# Fitting an antibody to a plasmid stabilization protein

An arginine on one helix of this target offers a binder two things: a charged tip for polar partners and a long carbon stem for hydrophobic ones. It belongs to a largely helical site on a plasmid stabilization protein from Roseateles.

Target sequence: MRVHLLPEAEQDLIAIHEYIARHDRRRALAFVLSLRDKIEALSHMPDAHPFIGRGDVRRRLHGRYVILFRLDLARSRVTVQRVLHSAQDLEKLELL

Starting antibody Fv: VH: EVQLLESGGGLVQPGGSLRLSCAASGFDFEPYTMGWVRQAPGKGLEWVSSITGIIIQTYYADSVKGRFTISRDNSKNTLYLQMNSLRAEDTAVYYCAKLWAFKGSFYFDYWGQGTLVTVSS VL: DIQMTQSPSSLSASVGDRVTITCRASQYIRSSLNWYQQKPGKAPKLLIYSASSLQSGVPSRFSGSGSGTDFTLTISSLQPEDFATYYCQQTRTYPWTFGQGTKVEIK

Predicted starting complex, target first:
């Protein structure tokens, strides 16, 4: 399956990079690239990842971050909704 | 300091090809979406194409789809626009621009100086 | 596609005048609206993002307002360096689109 990011997820990745880069620019890039690897790996067995209990949204963990995504079977796509720090309240999020 | 420097513009005949480059410095290039915006002489701005950084996704204006190809080389901090089957209406200054995201929107926070493409016999 | 219509296409004003430029989207764009300033021979410069947020380094005489489909850029007291062309841009949906521009000239 192909991996696609919603605009909100693109914004999340940029924000994560900027947050870390305030203190360590090299670590920021390395971390965001490791997030990319986890996101791209969702093309394989995406249905192996647990639901979060909000409709059909699933999660994958990476460090203190959570990747929220849906399967779009009609398009054979994994749609990444958000990439958030685990301290954020997932129940308050507006998900599509 | 963020710097974007376009090159590769020039005079080309209709049906010809050009490859534009944009050298980026002063920021971590790889995570950011980059874009091309053009301006025909005496006219307004037209978005041409964008390419995302972390997970590669490409977008094109209908007027260039199938003829133009956006790409990036993160090892060289360089954005490209391959322009094929050029037409007179492609005559414009082409700007390279860096995208920023905040509060649920995207905007171009830094722009290059532009490179002129003239498509004429 | 979302069409962006600016009004007026041009205007003449004096230093010190209050200037108002409007931008209308053909579809709902929430607040995904940016304003750029462009002087002759120069690249555009971001003024306002997300409809109302002032970019760093932009004078406070510039302000943006609106949401949904109707947006306004205001210059509270026009200065000599503000004579330029202003563009709105939506980034809600691809293709991203600009308004046709508003030229602000010396009266």
């Amino acid at each position: 399956m192909r991996v696609h990011l919603l605009p909100e997820a693109e914004q999340d990745l940029i924000a994560i990079h900027e947050y870390i880069a305030r203190h360590d620019r090299r670590r920021a890039l390395a971390f965001v690239l490791s997030l990319r690897d986890k996101i791209e790996a969702l093309s394989h067995m995406p249905d192996a990842h647990p639901f979060i209990g909000r409709g059909d949204v699933r999660r994958r963990l990476h460090g203190r971050y959570v990747i929220l995504f849906r399967l779009d079977l009609a398009r054979s796509r994994v749609t990444v909704q958000r990439v958030l720090h685990s301290a954020q309240d997932l129940e308050k999020l507006e998900l599509l | 300091e963020v710097q974007l420097l376009e090159s590769g513009g020039g005079l080309v005949q209709p049906g010809g090809s050009l490859r534009l480059s944009c050298a980026a410095s002063g920021f971590d290039f790889e995570p950011y979406t980059m874009g091309w915006v053009r301006q025909a002489p005496g006219k307004g701005l037209e978005w041409v194409s964008s390419i995302t950084g972390i997970i590669i996704q490409t977008y094109y204006a209908d007027s260039v789809k199938g003829r133009f190809t956006i790409s990036r080389d993160n090892s060289k901090n360089t954005l490209y626009l391959q322009m094929n089957s050029l037409r007179a209406e492609d005559t414009a200054v082409y700007y390279c621009a860096k995208l920023w995201a905040f509060k649920g929107s995207f905007y171009f926070d830094y722009w290059g100086q532009g490179t002129l493409v003239t498509v004429s016999s | 596609d979302i069409q962006m219509t600016q009004s007026p296409s041009s205007l003449s004003a004096s230093v010190g005048d209050r200037v108002t430029i409007t931008c209308r989207a053909s579809q709902y764009i929430r607040s995904s609206l940016n304003w750029y300033q462009q002087k002759p021979g120069k690249a555009p410069k971001l003024l306002i993002y997300s409809a109302s947020s002032l970019q760093s380094g932009v004078p406070s005489r510039f302000s943006g307002s609106g949401s949904g489909t109707d947006f306004t850029l205001t210059i509270s007291s026009l200065q000599p360096e503000d004579f330029a062309t202003y563009y709105c841009q939506q980034t809600r949906t691809y293709p991203w689109t600009f308004g046709q521009g508003t030229k602000v000239e010396i009266k």

All structures and binding effects here are computed predictions, not experimental findings. The prefixes H: and L: mark the antibody's heavy and light chains, and target residues have no prefix. Numbering is sequential along each chain.

The starting interface uses the three heavy-chain loops, CDR-H1, CDR-H2 and CDR-H3. Each design is made from, and compared with, the parent sequence, meaning the best one so far.

## 1. H:p.Gln57Lys

Q: What does lysine do in place of this CDR-H2 glutamine?

A: Predicted binding is far weaker, and the replacement is dropped. H:Gln57 hydrogen-bonds to His4 and the backbone of Leu5, and rests against Leu5. Lysine cannot both donate and accept hydrogen bonds as an amide does, which may matter, but its modelled position is too uncertain to interpret.

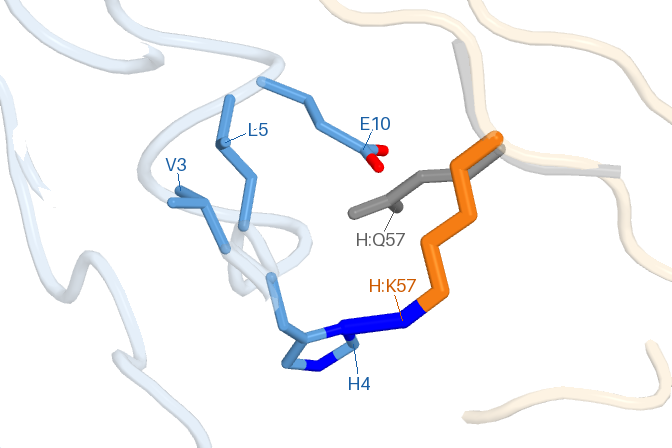
H:p.Gln57Lys, with the old side chain gray, the new one orange, and target Val3, His4, Leu5 and Glu10 blue. Throughout, dashed lines are the polar contacts of just the one model drawn; the text goes by what most predictions agree on, which may be fewer bonds.

## 2. H:p.Gln57Asn/H:p.Phe102Ala

Q: How does a shorter amide fare, alongside an alanine in CDR-H3?

A: The pair is predicted to impair binding and is set aside. H:Asn57 only grazes Leu5 and Glu10, losing both of glutamine's hydrogen bonds. H:Tyr59 gains a bond to Glu10, while H:Asp28 stops packing against His17. Neither residue at H:102 has a steady contact, so lost reach at H:57 is the likelier cause.

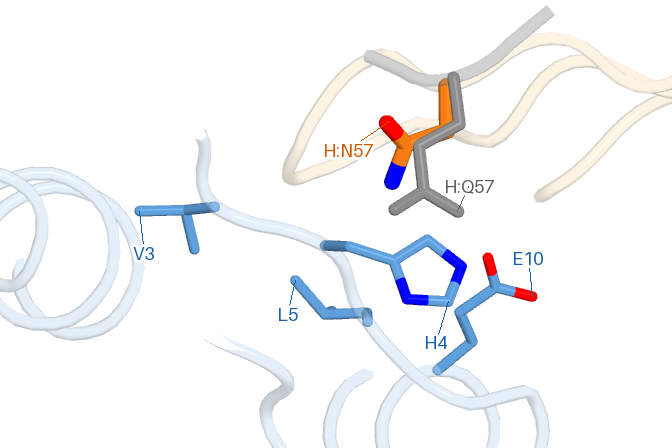
H:p.Gln57Asn beside target His4, Leu5 and Glu10.

## 3. H:p.Thr52Met/H:p.Ser105Ala

Q: What if two hydroxyl side chains, in CDR-H2 and CDR-H3, become nonpolar?

A: Predicted binding is about the same, so the parent sequence stays. H:Met52 keeps threonine's contact with Glu10 and adds Leu5, without evident benefit. H:Ala105 just brushes Gln11, as serine does.

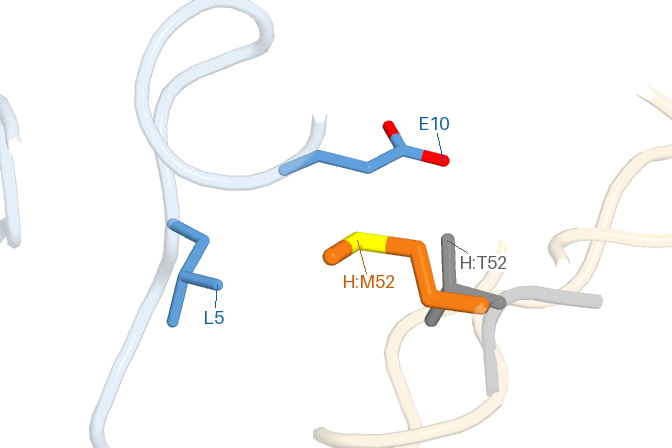
H:p.Thr52Met beside target Leu5 and Glu10.

## 4. H:p.Ile54Leu

Q: What comes of moving a side-chain branch in CDR-H2?

A: This design is predicted to bind better and becomes the parent sequence. Both isomers lie against Leu13, Val32 and Arg36. The gains appear in CDR-H1, where H:Asp28 now meets Leu29 and H:Pro31 meets Leu29 and Val32. Leucine branches farther from the backbone, which may let the neighboring loop settle closer.

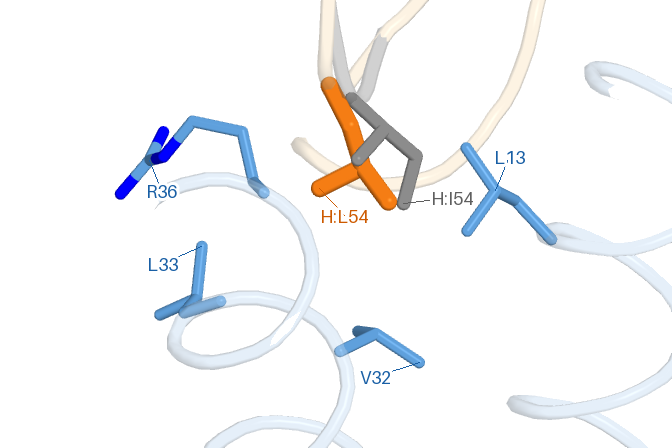
H:p.Ile54Leu among target Leu13, Val32, Leu33 and Arg36.

## 5. H:p.Glu30Tyr/H:p.Trp100Met

Q: What happens when CDR-H1 gains an aromatic residue and CDR-H3 gives one up?

A: Predicted binding is stronger, and both replacements carry forward. H:Tyr30 keeps the contact with Leu33 and trades a salt bridge with Arg36 for a hydrogen bond. H:Met100 lies against Glu18, as tryptophan does. The flexible methionine may fit more easily, but neither replacement can be credited alone.

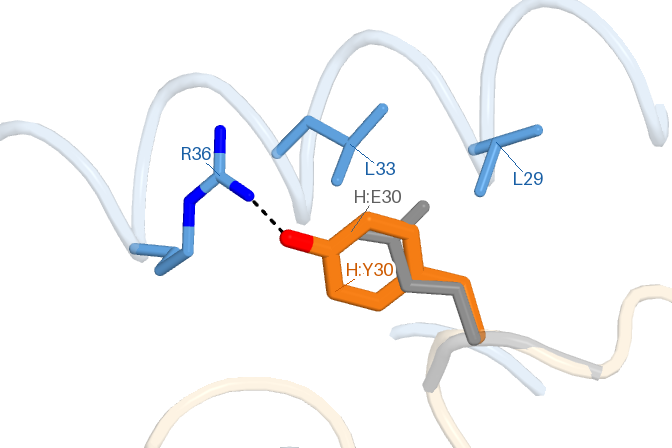
H:p.Glu30Tyr beside target Leu29, Leu33 and Arg36.

## 6. H:p.Pro31Val

Q: How does valine compare with proline in CDR-H1?

A: The two are predicted to bind about equally, and proline stays. H:Pro31 touches His17, Leu29 and Val32, whereas valine keeps only His17. Those two hydrophobic contacts therefore seem dispensable in themselves.

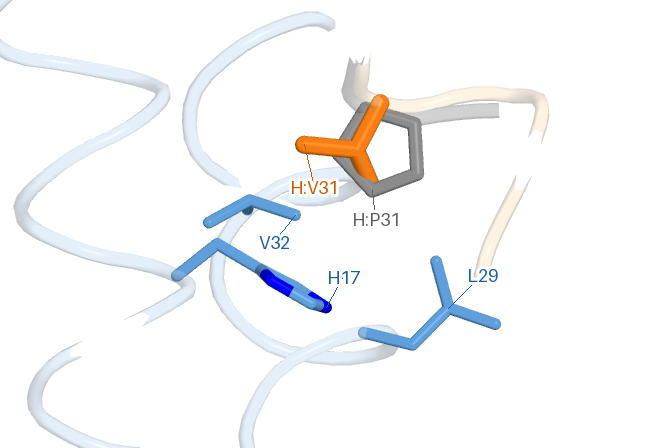
H:p.Pro31Val near target His17, Leu29 and Val32.

## 7. H:p.Phe27Tyr

Q: What does adding a hydroxyl to this CDR-H1 ring do?

A: It leaves predicted binding essentially unchanged and is not kept. Either ring only skims Arg25, and the hydroxyl finds no partner on the target.

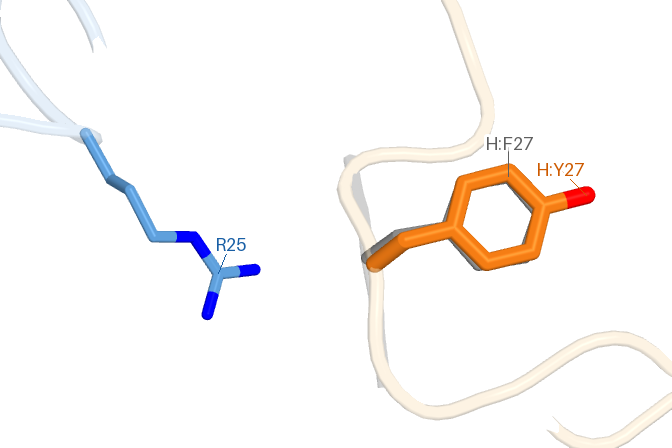
H:p.Phe27Tyr near target Arg25.

## 8. H:p.Ser105His

Q: How does histidine fare at this CDR-H3 position?

A: Predicted binding holds level, so serine remains. Despite its size, H:His105 has the same glancing contact with Gln11, suggesting a position at the rim of the interface.

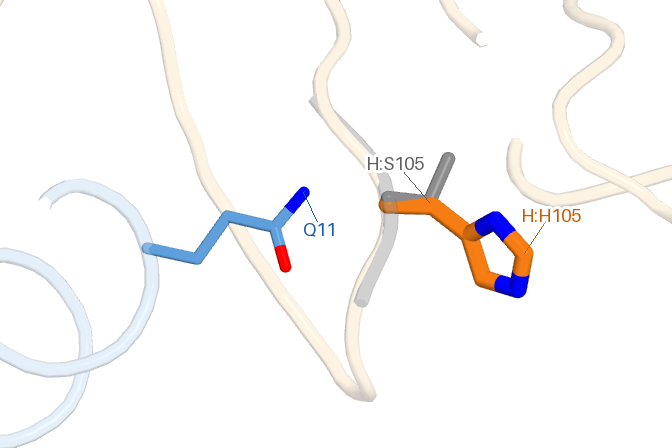
H:p.Ser105His near target Gln11.

## 9. H:p.Gly53Phe

Q: What if a CDR-H2 glycine acquires an aromatic side chain?

A: The replacement is predicted to diminish binding and is dropped. Neither residue contacts the target steadily, but CDR-H1 changes: H:Asp28 loses its hydrogen bond to His17, and H:Pro31 leaves Leu29 and Val32, although H:Tyr30 picks up Leu29. Glycine's small size or backbone freedom may help the two loops sit together.

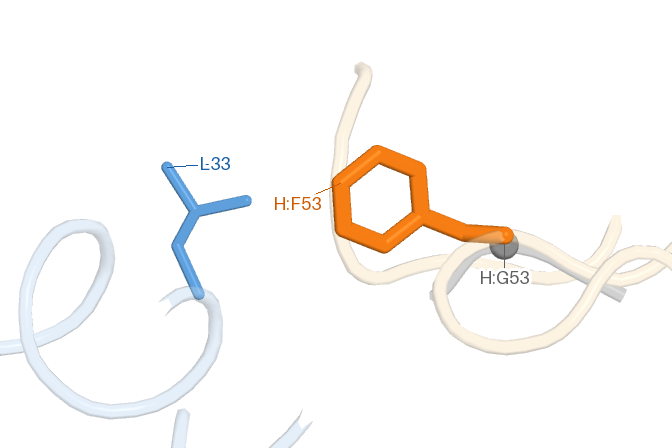
H:p.Gly53Phe near target Leu33.

## 10. H:p.Asp28Glu/H:p.Leu54Met

Q: What do longer side chains in CDR-H1 and CDR-H2 bring?

A: The design is predicted to bind worse, and the parent sequence stands. H:Asp28 packs against and hydrogen-bonds to His17 and forms a salt bridge with Arg25. Glutamate, despite its matching charge, merely grazes His17 and Leu29. H:Met54 keeps Leu13 and Val32 but loses Arg36, and H:Pro31 loses Leu29 and Val32. Either replacement could be responsible.

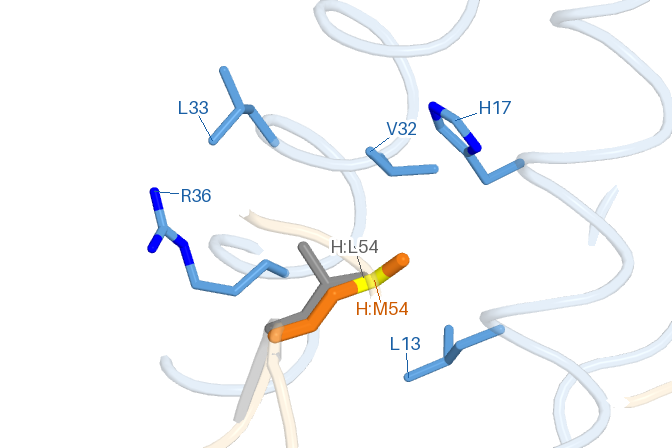
H:p.Leu54Met among target Leu13, His17, Val32 and Arg36.

## 11. H:p.Gly26Arg/H:p.Leu54Met

Q: How does that methionine fare with an arginine in CDR-H1?

A: Predicted binding is weaker, and neither is kept. H:Arg26 lacks even glycine's faint contact with Arg25. H:Met54 again misses Arg36, H:Pro31 loses Leu29 and Val32, and the hydrogen bond from H:Asp28 to His17 disappears. The repeated pattern points toward methionine, though neither design isolates it.

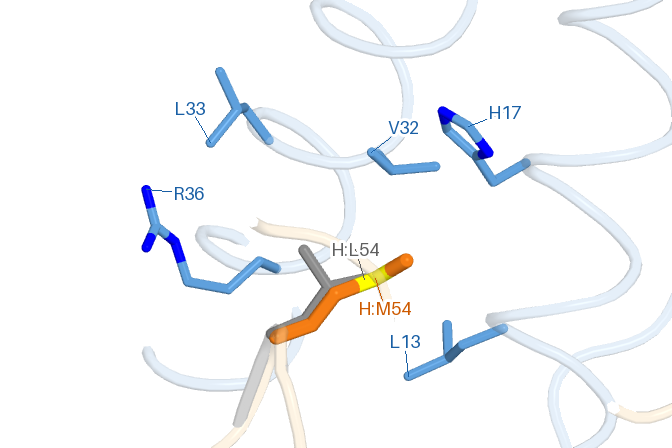
H:p.Leu54Met with target Leu13, Val32, Leu33 and Arg36.

## 12. H:p.Met100Tyr/H:p.Ser105Gln

Q: What follows from two larger, polar residues in CDR-H3?

A: They are predicted to impair binding severely and are discarded. H:Tyr100 still rests against Glu18, and H:Gln105 still only brushes Gln11. H:Pro31 loses Leu29 and Val32, hinting at a shifted fit, but the contacts do not explain so large a drop.

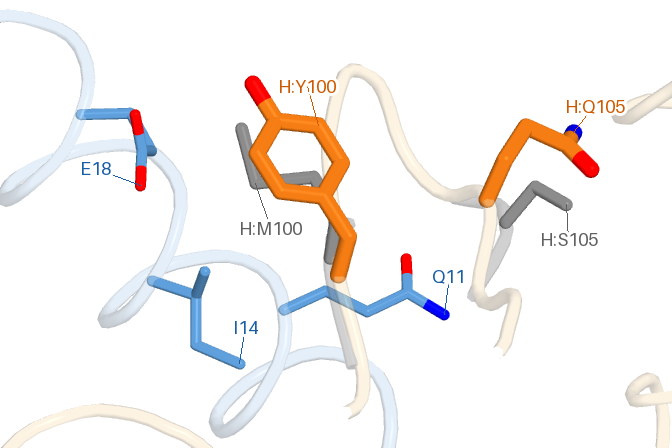
H:p.Met100Tyr/H:p.Ser105Gln near target Gln11, Ile14 and Glu18.

## 13. H:p.Tyr30Arg

Q: What does a positive charge do at this CDR-H1 position?

A: Predicted binding hardly moves, and tyrosine stays. H:Arg30 keeps the Leu33 contact but puts a like charge near Arg36 in place of a hydrogen bond, while H:Tyr32 stops packing against Glu18. Pairing with the tip of Arg36 seems to count for little here.

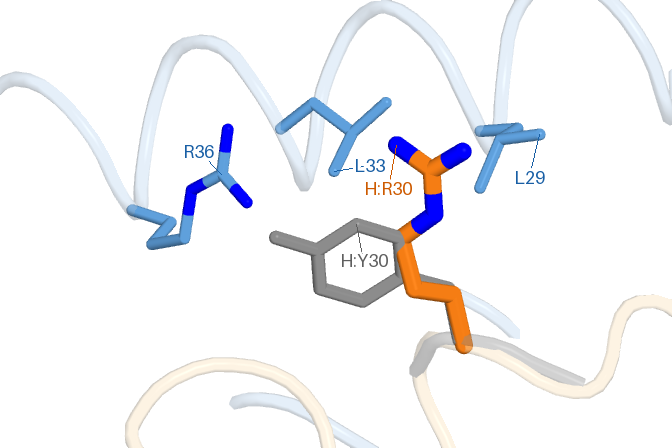
H:p.Tyr30Arg beside target Leu29, Leu33 and Arg36.

## 14. H:p.Leu54Ile/H:p.Met100Trp

Q: What if these two positions return to their starting residues?

A: The reversal is predicted to diminish binding and is not adopted. H:Ile54 holds Leu13 and Val32 but here misses Arg36, while H:Trp100 keeps the Glu18 contact. H:Asp28 loses its bond to His17 and H:Pro31 leaves Leu29 and Val32, though H:Tyr30 gains Leu29. This supports leucine, methionine or both, without separating them.

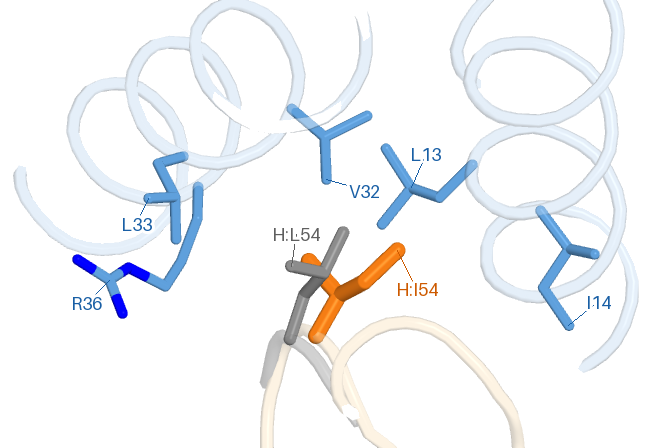
H:p.Leu54Ile among target Leu13, Val32 and Arg36.

## 15. H:p.Met100Tyr

Q: What does this CDR-H3 tyrosine do on its own?

A: It is predicted to bind worse, so methionine stays. Both residues lie against Glu18, and the only contact lost is between H:Pro31 and Val32. A rigid ring may fit this spot less comfortably. The drop is smaller than in design 12, suggesting that H:Gln105 adds a cost in that combination.

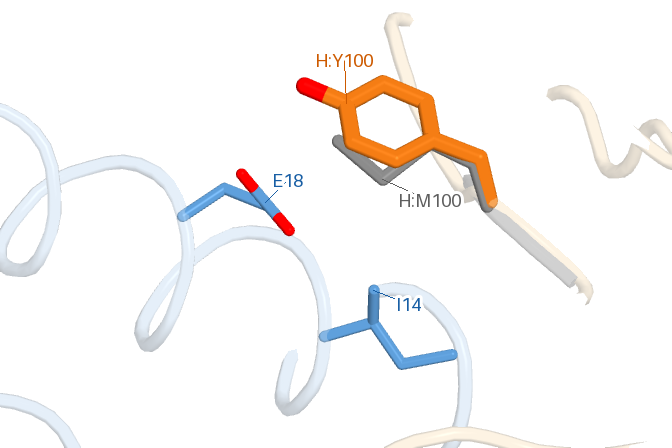
H:p.Met100Tyr beside target Ile14 and Glu18.

## 16. H:p.Leu99Val/H:p.Met100Asn

Q: How do two smaller neighbors in CDR-H3 fare?

A: Together they are predicted to boost binding, giving a new parent sequence. H:Asn100 keeps the packing against Glu18 and adds a hydrogen bond to it. H:Val99 lightly touches Ile14, whereas leucine has no steady contact. An amide donor suits a carboxylate, so the new bond is a plausible cause, although valine may contribute.

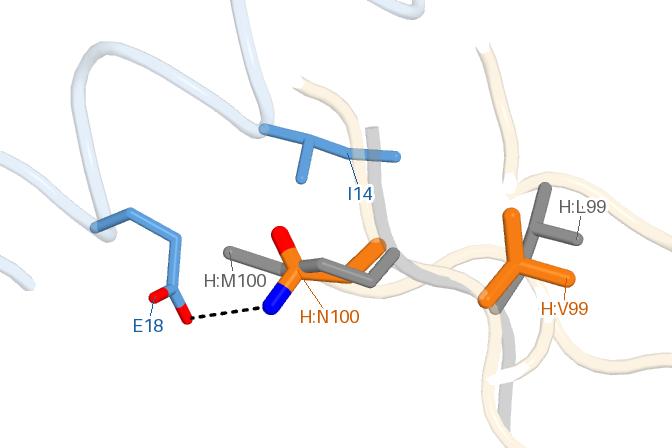
H:p.Leu99Val/H:p.Met100Asn beside target Ile14 and Glu18.

## 17. H:p.Ser105Asn

Q: What does an asparagine do farther along CDR-H3?

A: Predicted binding is much the same, and serine is retained. H:Asn105 skims Gln11 just as serine does. A hydrogen bond from H:Gln57 to His4 appears, with no clear effect on the outcome.

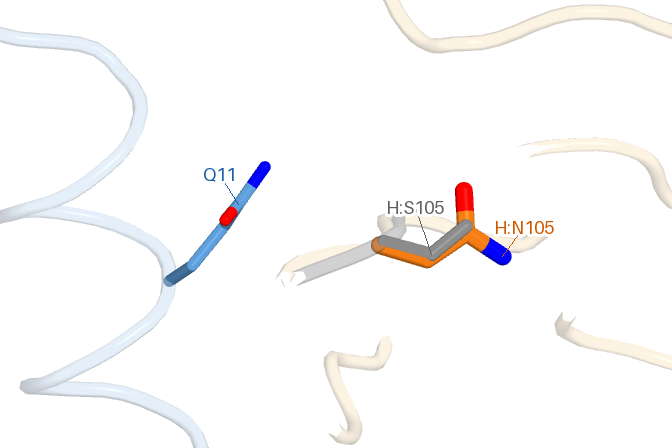
H:p.Ser105Asn near target Gln11.

## 18. H:p.Lys98Thr/H:p.Phe106Val

Q: What do compact, branched residues do on either side of CDR-H3?

A: Predicted binding is weaker, so the parent sequence stands. H:Phe106 spans Pro7, Glu10 and Gln11, while valine reaches only Gln11. H:Thr98 loses lysine's faint contact with Glu18. Glu10 gives up its hydrogen bond with H:Thr33 for bonds with H:Gln57 and H:Tyr59, and H:Asp28 lets go of His17. Losing the broad ring is the likelier cause, but it is not tested alone.

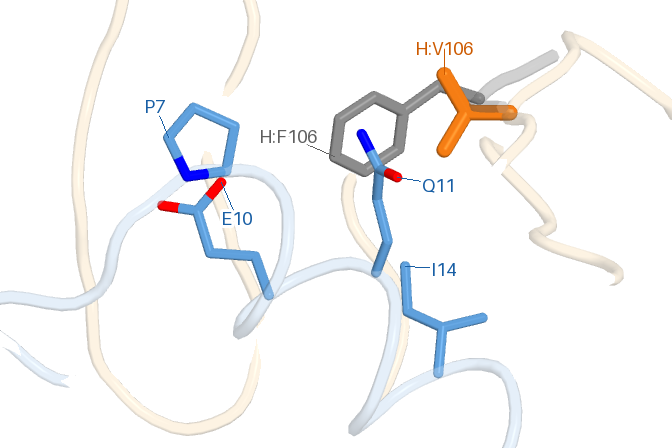
H:p.Phe106Val among target Pro7, Glu10, Gln11 and Ile14.

## The resulting antibody

Design 16 is the best overall and is predicted to bind far better than the start. It carries H:p.Glu30Tyr/H:p.Ile54Leu/H:p.Leu99Val/H:p.Trp100Asn, and its interface is modelled with confidence.

Final sequence: VH: EVQLLESGGGLVQPGGSLRLSCAASGFDFYPYTMGWVRQAPGKGLEWVSSITGLIIQTYYADSVKGRFTISRDNSKNTLYLQMNSLRAEDTAVYYCAKVNAFKGSFYFDYWGQGTLVTVSS VL: DIQMTQSPSSLSASVGDRVTITCRASQYIRSSLNWYQQKPGKAPKLLIYSASSLQSGVPSRFSGSGSGTDFTLTISSLQPEDFATYYCQQTRTYPWTFGQGTKVEIK

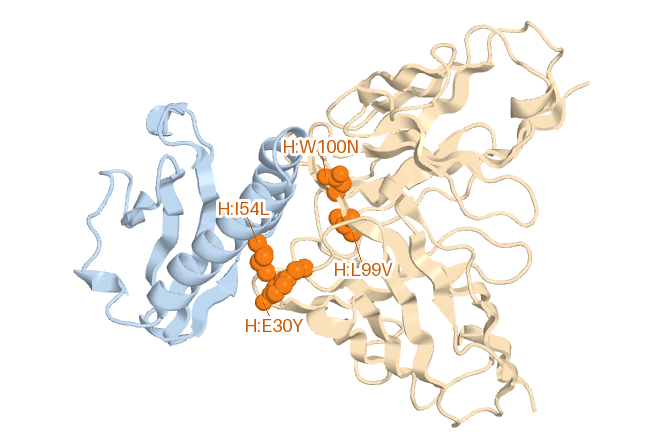
The final complex, with the target pale blue, the binder pale orange and side chains that differ from the start as orange spheres.

## What this target wants

The predictions favor branched hydrophobic side chains around Arg36: H:Leu54 also covers Leu13 and Val32, and H:Ile55 covers Leu5, Ile39 and Glu40. They also appear to favor a broad ring at H:106, across Pro7, Glu10 and Gln11.

Polar positions seem to need a particular reach. The favored set is H:Gln57 at the Leu5 backbone, H:Asp28 at His17 and Arg25, and H:Asn100 at Glu18, alongside H:Val99. H:Tyr32, H:Thr33 and the backbone of H:Gly104 add hydrogen bonds, but like H:Ile55 they are never varied.

There is more latitude at H:27, H:30, H:31 and H:52, and H:Tyr30 is not among the final model's main contacts. H:105 accepts alanine, histidine or asparagine without predicted gain.

The predictions argue against lysine at H:57, phenylalanine at H:53 and tyrosine at H:100. From paired replacements, and so less firmly, they also discourage asparagine at H:57, methionine at H:54, glutamate at H:28, glutamine at H:105 and valine at H:106.